Side-chain replacements in a minibinder against a bacterial MmcQ/YjbR family protein

The target is a bacterial DNA-binding protein of the MmcQ/YjbR family.

Target sequence: MKREEIYEYVKKQYGTVPEYLWRESPESAVLRHPNGKWYAVIMQVEKSRLGLEGDTKVDIIDVKCDPDMVGLLTQTYGFLPGYHMNKKYWITMLLDGTVSEAKILDFLDMSYDLIDGNV

Starting binder sequence: QKYIYGTEADRQAFEVLKPLMQAPDPLGAVDREAERHLGTLTPERSRRRYKAMAFAVRAHVVRRLAQQ

A model of the two together, with the target as the first chain:
């Protein structure tokens, strides 16, 4: 799933507009809940920094996730410990097609629900 | 109140799935329970949260079996 499709989804679903908070990483985006908390971070990262083979860059999304589910997803293809986020509560998904669009949206919406506090 | 994904029902559903990872046929056990529980859920948001949970449990079992 491409980052632009995620931006379209969260705008329609939640009214979220991506925020670009880092001068040195202008493509990195925060998806912020109306309560001020982050529910996702989108970045472009060298595969080597993720422990993956190759020197090319890949888009990733970090979402908040229950610690027990983080532990279950470790070593599953397309899922990594939260990159540059608290690895106890955040999981990284690759946006290169390894994880299906349906799964990306399921985990994204779950992160929103956790941050929202209604669940 | 402690939630894996927010509701007490979500937490209870996870506690049902966890021991199935140790069943003699863990993929079959997880898949059967996931299908059964999904059939009891009506709100689409609840169904999607449960699908993500079941996927995580199933993915862990698949990875563990691949290492044998």
């Amino acid at each position: 799933m491409k980052r632009e499709e995620i931006y379209e989804y969260v705008k329609k679903q939640y009214g979220t507009v991506p925020e670009y908070l880092w001068r040195e990483s202008p493509e990195s985006a925060v998806l912020r809940h109306p309560n001020g908390k982050w529910y996702a971070v989108i970045m472009q990262v060298e595969k080597s920094r993720l422990g993956l083979e190759g020197d090319t860059k890949v888009d990733i999304i970090d979402v908040k996730c229950d610690p027990d589910m983080v532990g279950l997803l470790t070593q599953t293809y397309g899922f990594l410990p939260g990159y540059h986020m608290n690895k106890k509560y955040w999981i990284t998904m690759l946006l290169d097609g390894t994880v299906s669009e349906a799964k990306i949206l399921d985990f994204l919406d779950m992160s929103y629900d956790l941050i929202d506090g209604n669940v | 109140q402690k939630y894996i994904y927010g509701t007490e029902a979500d937490r209870q559903a996870f506690e049902v799935l966890k021991p199935l990872m140790q069943a003699p046929d863990p993929l079959g056990a997880v898949d059967r329970e996931a299908e059964r529980h999904l059939g009891t859920l009506t709100p689409e948001r609840s169904r999607r949260r449960y699908k993500a949970m079941a996927f995580a449990v199933r993915a862990h079992v698949v990875r563990r079996l691949a290492q044998q």

All structures and outcomes described here are computed predictions, and none comes from a laboratory measurement.

The first step changes the starting binder from H to I at position 60, where the histidine, on helix 3, rests against target L72. The variant underperforms in silico. Isoleucine touches target L72 and Q75, but binder M21 loses its contact with L72. A branched, nonpolar side chain may suit this site poorly. The starting sequence remains the working design, the basis of each step until a variant surpasses it.

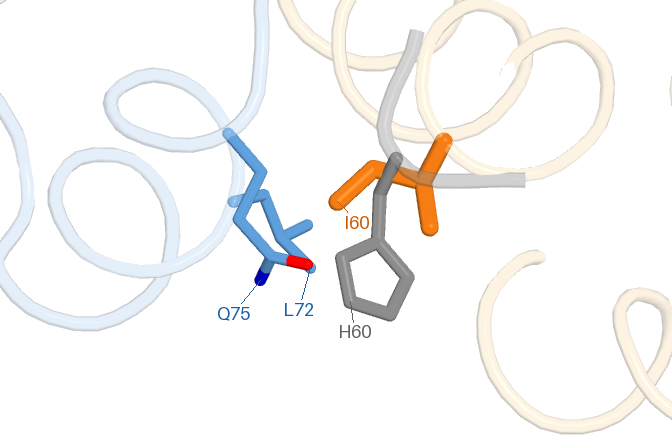
H to I at position 60, with the old side chain in gray, the new one in orange, and target L72 and Q75 in blue. These views use one predicted model apiece and draw its polar contacts as dashes; a bond that most other predictions lack is treated as absent in the text.

The next step pairs A to G at position 52 with V to A at position 57, both on helix 3. A52 lies against target F107 and M110, while V57 only grazes target L72. The pair is predicted to impair binding severely. G52 makes only faint contact, and A57 stays marginal. Lost packing and glycine's tendency to loosen helices are plausible causes, though the two effects cannot be separated.

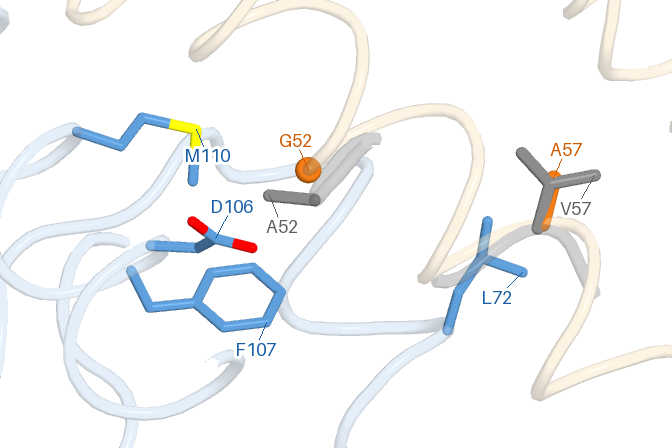
A to G at position 52 and V to A at position 57, with target L72, D106, F107 and M110.

A to M at position 56 lengthens a helix 3 residue that nestles against target L72 and L73. This variant is far inferior by the score, and no reliable bound arrangement emerges. The space beside the two leucines probably holds little more than a methyl group.

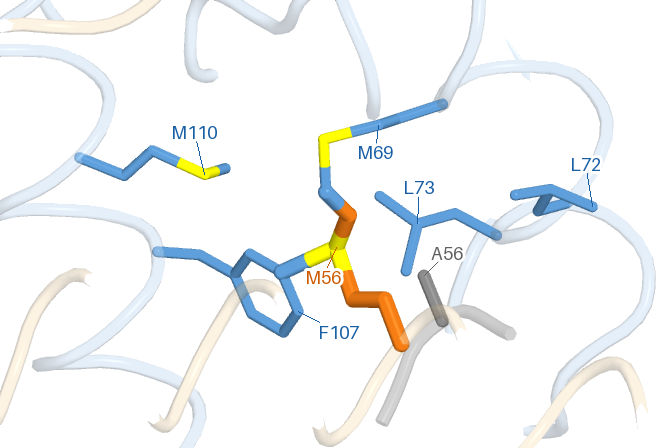
A to M at position 56, among target M69, L72, L73, F107 and M110.

F to E at position 14 comes with R to M at position 48. F14, on helix 1, contacts target D68 and L72. R48, on helix 3, forms salt bridges with target D106 and D109 and hydrogen bonds to Y9 and the L105 backbone. The result is expected to be a much weaker binder and cannot be placed with confidence. Glutamate may repel target D68, and methionine cannot form salt bridges, so either could be responsible.

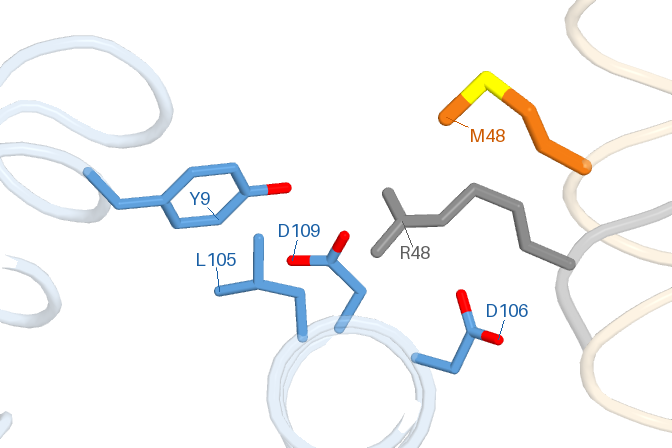
R to M at position 48, overlaid on the earlier pose beside target Y9, L105, D106 and D109.

The following step combines G to A at position 28 with F to R at position 55. G28, on helix 2, has no consistent target contact, whereas F55, on helix 3, sits among target L73, F79, K103 and F107. The variant underperforms badly in silico, with an uncertain binding mode. Forcing a charge into a largely nonpolar pocket seems the likelier cause, although it is not tested alone.

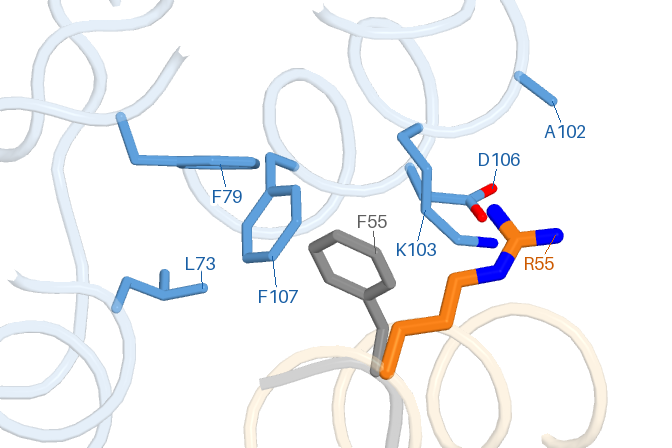
F to R at position 55, overlaid on the earlier pose near target L73, F79, K103 and F107.

F to K at position 14 is then joined by R to W at position 45. F14 touches target D68 and L72. R45, on helix 3, hydrogen bonds to target Y14 and the D109 backbone and forms a salt bridge with D113. Together they are predicted to impair binding greatly, and no dependable complex results. Losing either the aromatic packing or the arginine's polar network might account for this.

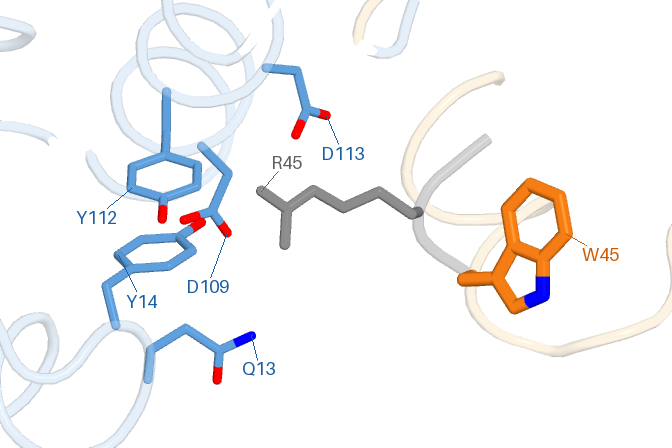
R to W at position 45, overlaid on the earlier pose near target Y14, D109 and D113.

V to F at position 57 enlarges a residue that merely brushes target L72. The variant is far inferior by the score and has no well-defined position on the target. So faint an original contact does not explain this, but the ring might disturb the binder's own helix packing.

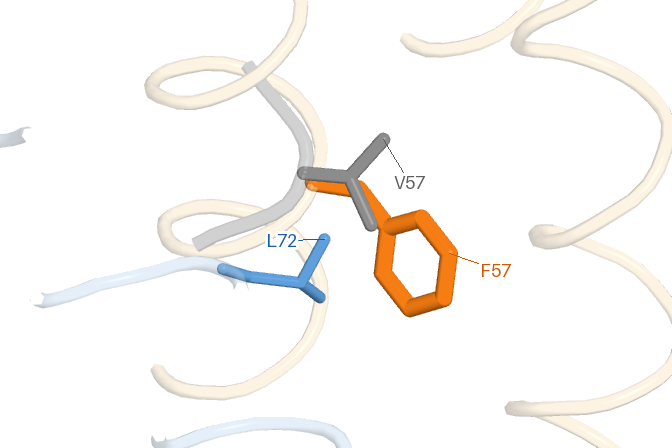
V to F at position 57, beside target L72.

I to Y at position 4 is combined with A to M at position 56. I4, in the binder's N-terminal loop, touches target D66, and A56 meets target L72 and L73. The combination is expected to be a much weaker binder, and its placement is unresolved. The methionine does similar damage alone, so little can be concluded about the tyrosine.

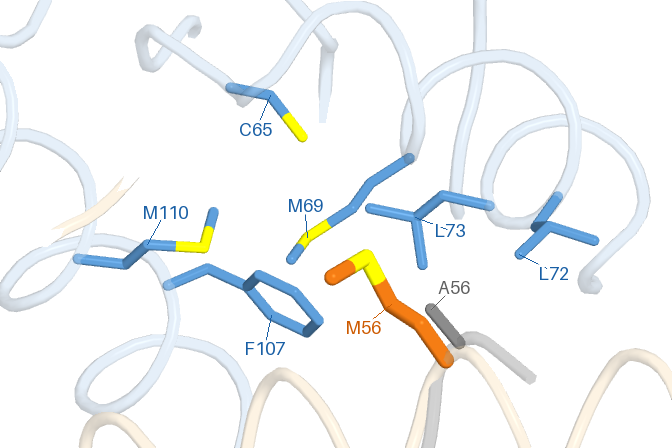
A to M at position 56, with target C65, M69, L72, L73, F107 and M110.

H to E at position 60 puts an acid where histidine leans on target L72. Predicted binding is about the same, and the working design stays as it is. Glutamate keeps the L72 contact, presumably through its methylene groups, and binder K18 gains a salt bridge with target D68. The histidine ring appears dispensable.

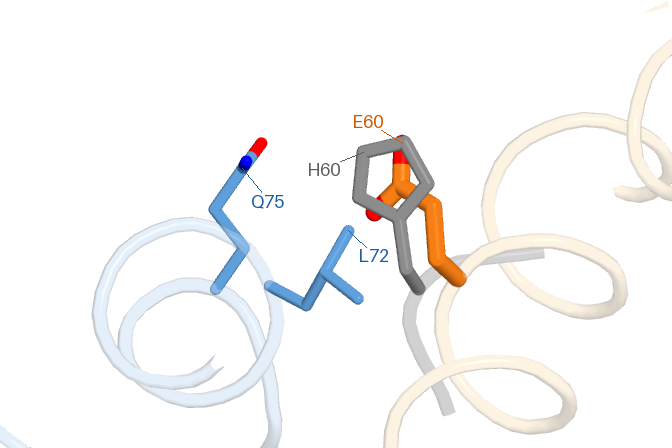
H to E at position 60, with target L72 and Q75.

A to W at position 56 sets the largest side chain where alanine meets target L72 and L73. It underperforms by a wide margin in silico, yielding no trustworthy complex. As with methionine, the added bulk probably holds helix 3 away from the target.

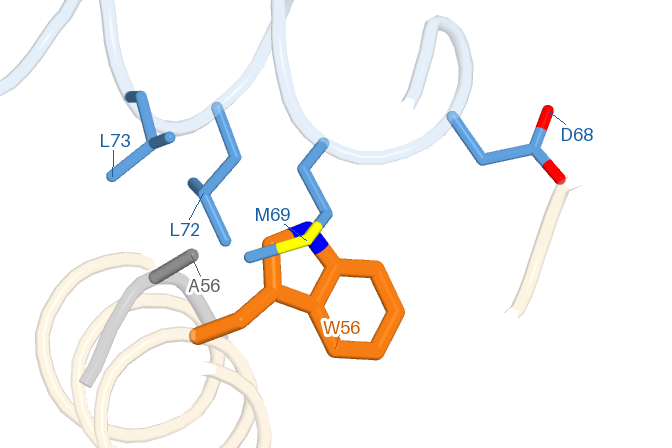
A to W at position 56, near target D68, M69, L72 and L73.

Next come Y to V at position 5 and H to L at position 60. Y5, in the N-terminal loop, lies against target D66, M110 and L114, and H60 against target L72. The variant is far inferior by the score, and its docking is uncertain. Valine may be too short to stand in for the ring, while leucine may share isoleucine's drawback at position 60.

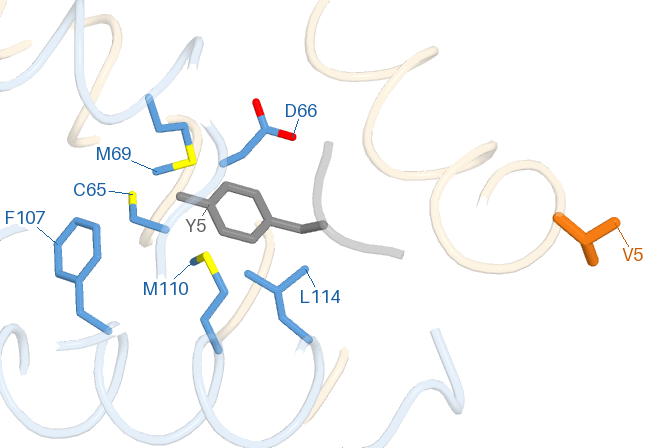
Y to V at position 5, overlaid on the earlier pose near target D66, M110 and L114.

R to L at position 45 alters only the arginine that engages target Y14, D109 and D113. It is predicted to impair binding sharply, leaving no convincing bound structure. Leucine offers neither charge nor side-chain hydrogen bonds, which suggests that this acidic patch needs a polar, positive partner.

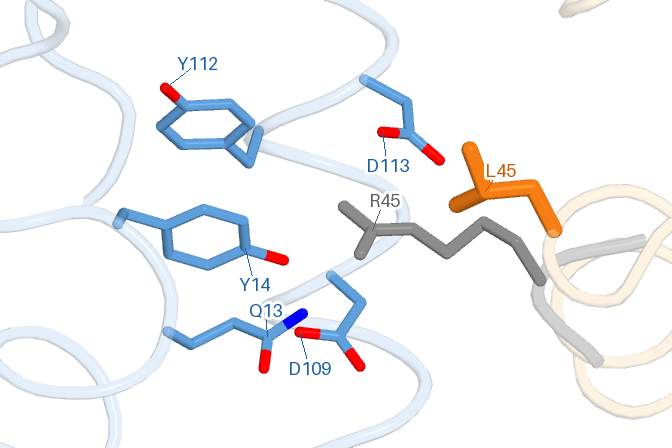
R to L at position 45, with target Q13, Y14, D109, Y112 and D113.

F to Y at position 14 accompanies A to L at position 56. Both original residues touch target L72, with F14 also reaching D68 and A56 reaching L73. The variant is expected to be a far weaker binder and cannot be positioned reliably. Crowding at position 56 would match the methionine and tryptophan results, though the new hydroxyl could contribute.

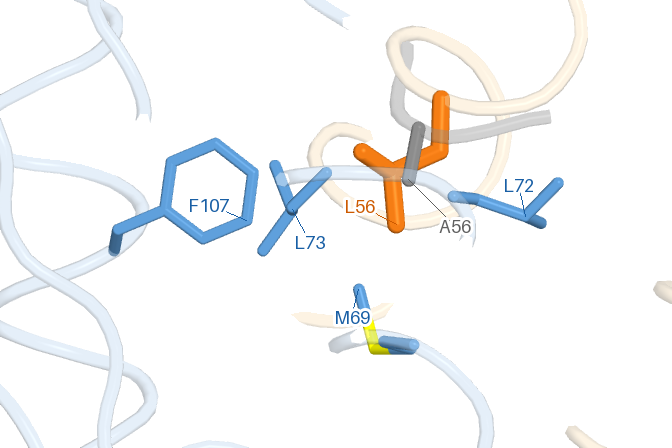
A to L at position 56, among target M69, L72, L73 and F107.

Another step on helix 3 makes M to F at position 53 and R to K at position 63. M53 contacts target M69, while R63 lies along target Q75 and hydrogen bonds to its backbone. The pair underperforms in silico. F53 reaches target D66 and M110 as well as M69, but K63 loses the hydrogen bond and scarcely meets Q75. The lost bond may outweigh the wider packing, or the ring itself may fit awkwardly.

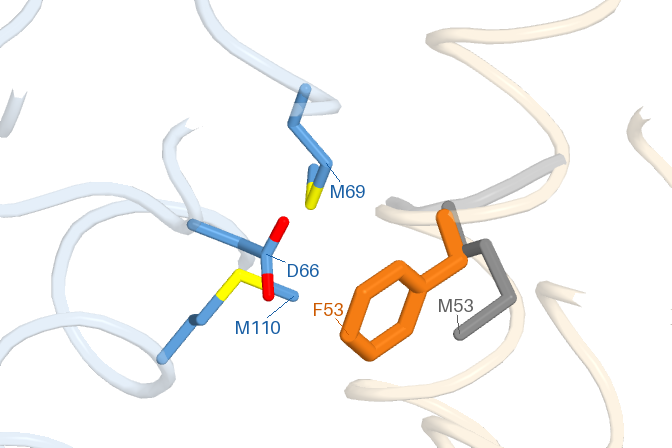
M to F at position 53, with target D66, M69 and M110.

R to P at position 45 is tried with R to K at position 63. The first arginine engages target Y14, D109 and D113, and the second target Q75. The result is far inferior by the score, with no settled binding mode. Proline removes the charge and can distort a helix, making it the likelier cause, although the lysine may add to the loss.

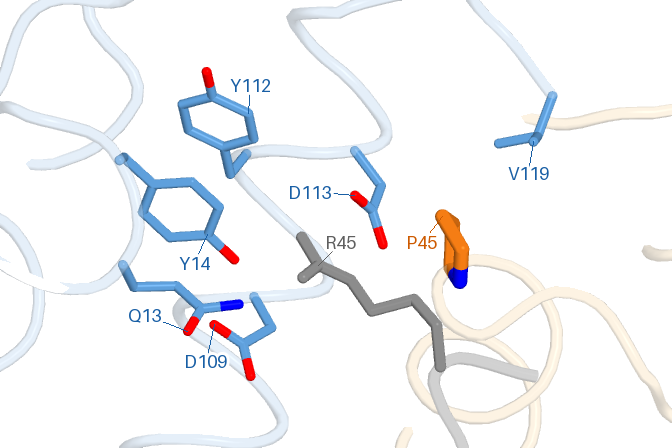
R to P at position 45, near target Y14, D109, Y112 and D113.

R to L at position 49 is paired with A to L at position 52. R49, on helix 3, forms a salt bridge with target D113, and A52 touches target F107 and M110. The variant is roughly level by the score and is not carried forward. L49 gives up the salt bridge and binder R45 loses target Y14, while L52 keeps alanine's partners and adds target D106. Gains and losses may cancel, and position 52 seems to have room for a larger residue.

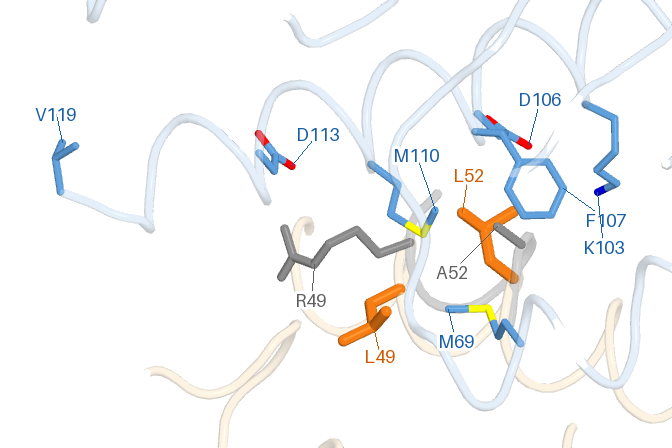
R to L at position 49 and A to L at position 52, near target M69, D106, F107, M110 and D113.

H to K at position 60 places a positive charge where histidine touches target L72. Predicted binding is essentially unchanged, so the working design keeps histidine. Lysine preserves the L72 contact and hydrogen bonds to target Q75. Since both charges are tolerated and isoleucine fares worse, polarity seems to matter more here than the sign of the charge.

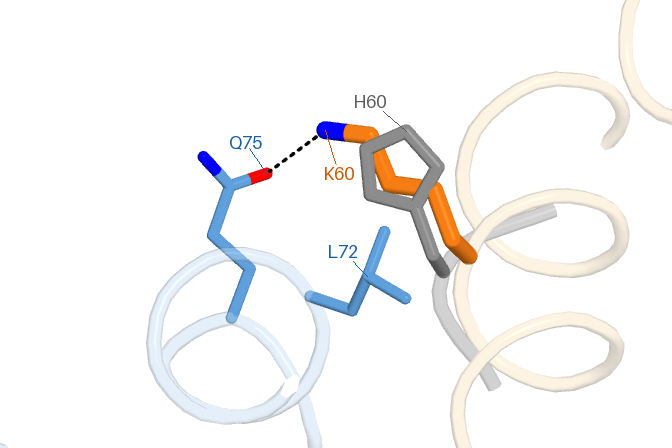
H to K at position 60, with target L72 and Q75.

In the N-terminal loop, Y to S at position 3 is made with Y to F at position 5. Y3 rests on target V119, and Y5 on target D66, M110 and L114. The pair is predicted to improve binding greatly, and the variant becomes the working design. S3 hydrogen bonds to target D66, and F5 lies against D66, M69 and M110. Between them, binder I4 gains contact with target K64 and a backbone hydrogen bond to D66. Shedding a ring and a hydroxyl may let the loop settle closer, but neither replacement can be credited alone.

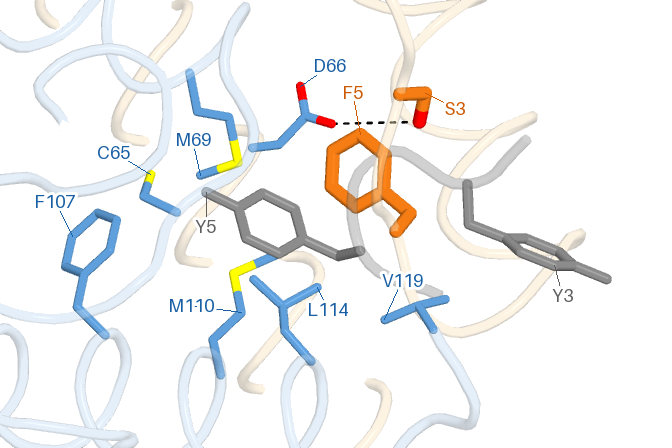
Y to S at position 3 and Y to F at position 5, near target D66, M69, M110, L114 and V119.

G to A at position 6 adds a methyl group to the same loop, where glycine only skims target L114. The variant outperforms the working design in silico and takes its place. A6 contacts target D113. Binder I4 trades target P67 for C65, and F5 loses target M69. The methyl group may help both by packing and by restraining a flexible backbone.

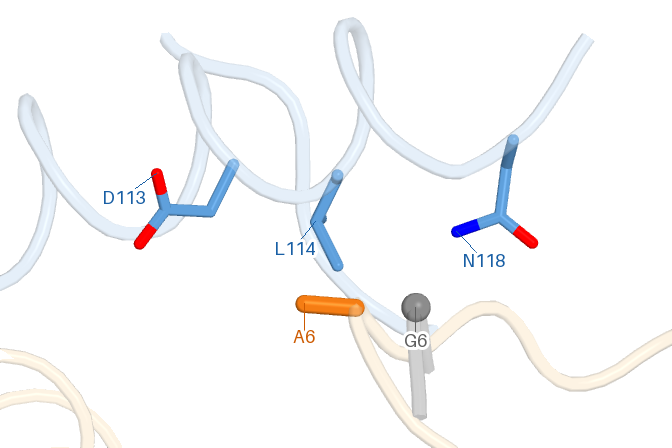
G to A at position 6, with target D113, L114 and N118.

The best design overall carries Y to S at position 3, Y to F at position 5 and G to A at position 6. Its interface is modelled with confidence, and it is expected to be a much stronger binder than the starting sequence.

Final binder sequence: QKSIFATEADRQAFEVLKPLMQAPDPLGAVDREAERHLGTLTPERSRRRYKAMAFAVRAHVVRRLAQQ

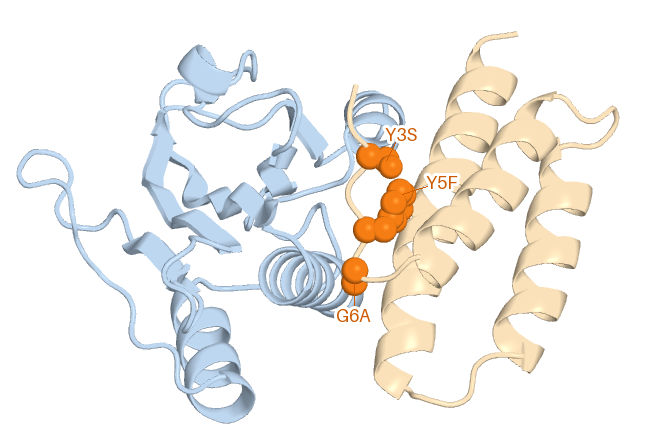
The whole final complex, with the target in pale blue, the binder in pale orange and the side chains that differ from the start as orange spheres.

Against this target, the predictions favor a helix with a nonpolar center flanked by arginines. Binder F55 occupies the pocket formed by target L73, F79, K103 and F107, while F14 and M21 from helix 1 cover target L72. Binder position 56 is best kept as small as alanine, whereas position 52 accepts leucine, at least alongside leucine at 49. Binder R45 and R48 meet the acidic patch of target D106, D109 and D113, with the most direct evidence for R45, and R63 bonds to the backbone of target Q75. Binder position 60 tolerates polar residues of either charge.

In the N-terminal loop, the predictions favor S3, F5 and A6. In the final model, binder I4 and F5 make backbone hydrogen bonds to target D66 and N118, respectively, and A6 lies against target D113. The changes to avoid are added bulk at binder position 56, phenylalanine at 57, loss of the arginine at 45 and branched nonpolar residues at 60. Paired replacements also caution, less directly, against charge at 14 or 55, methionine at 48, glycine at 52 and loss of the ring at 5.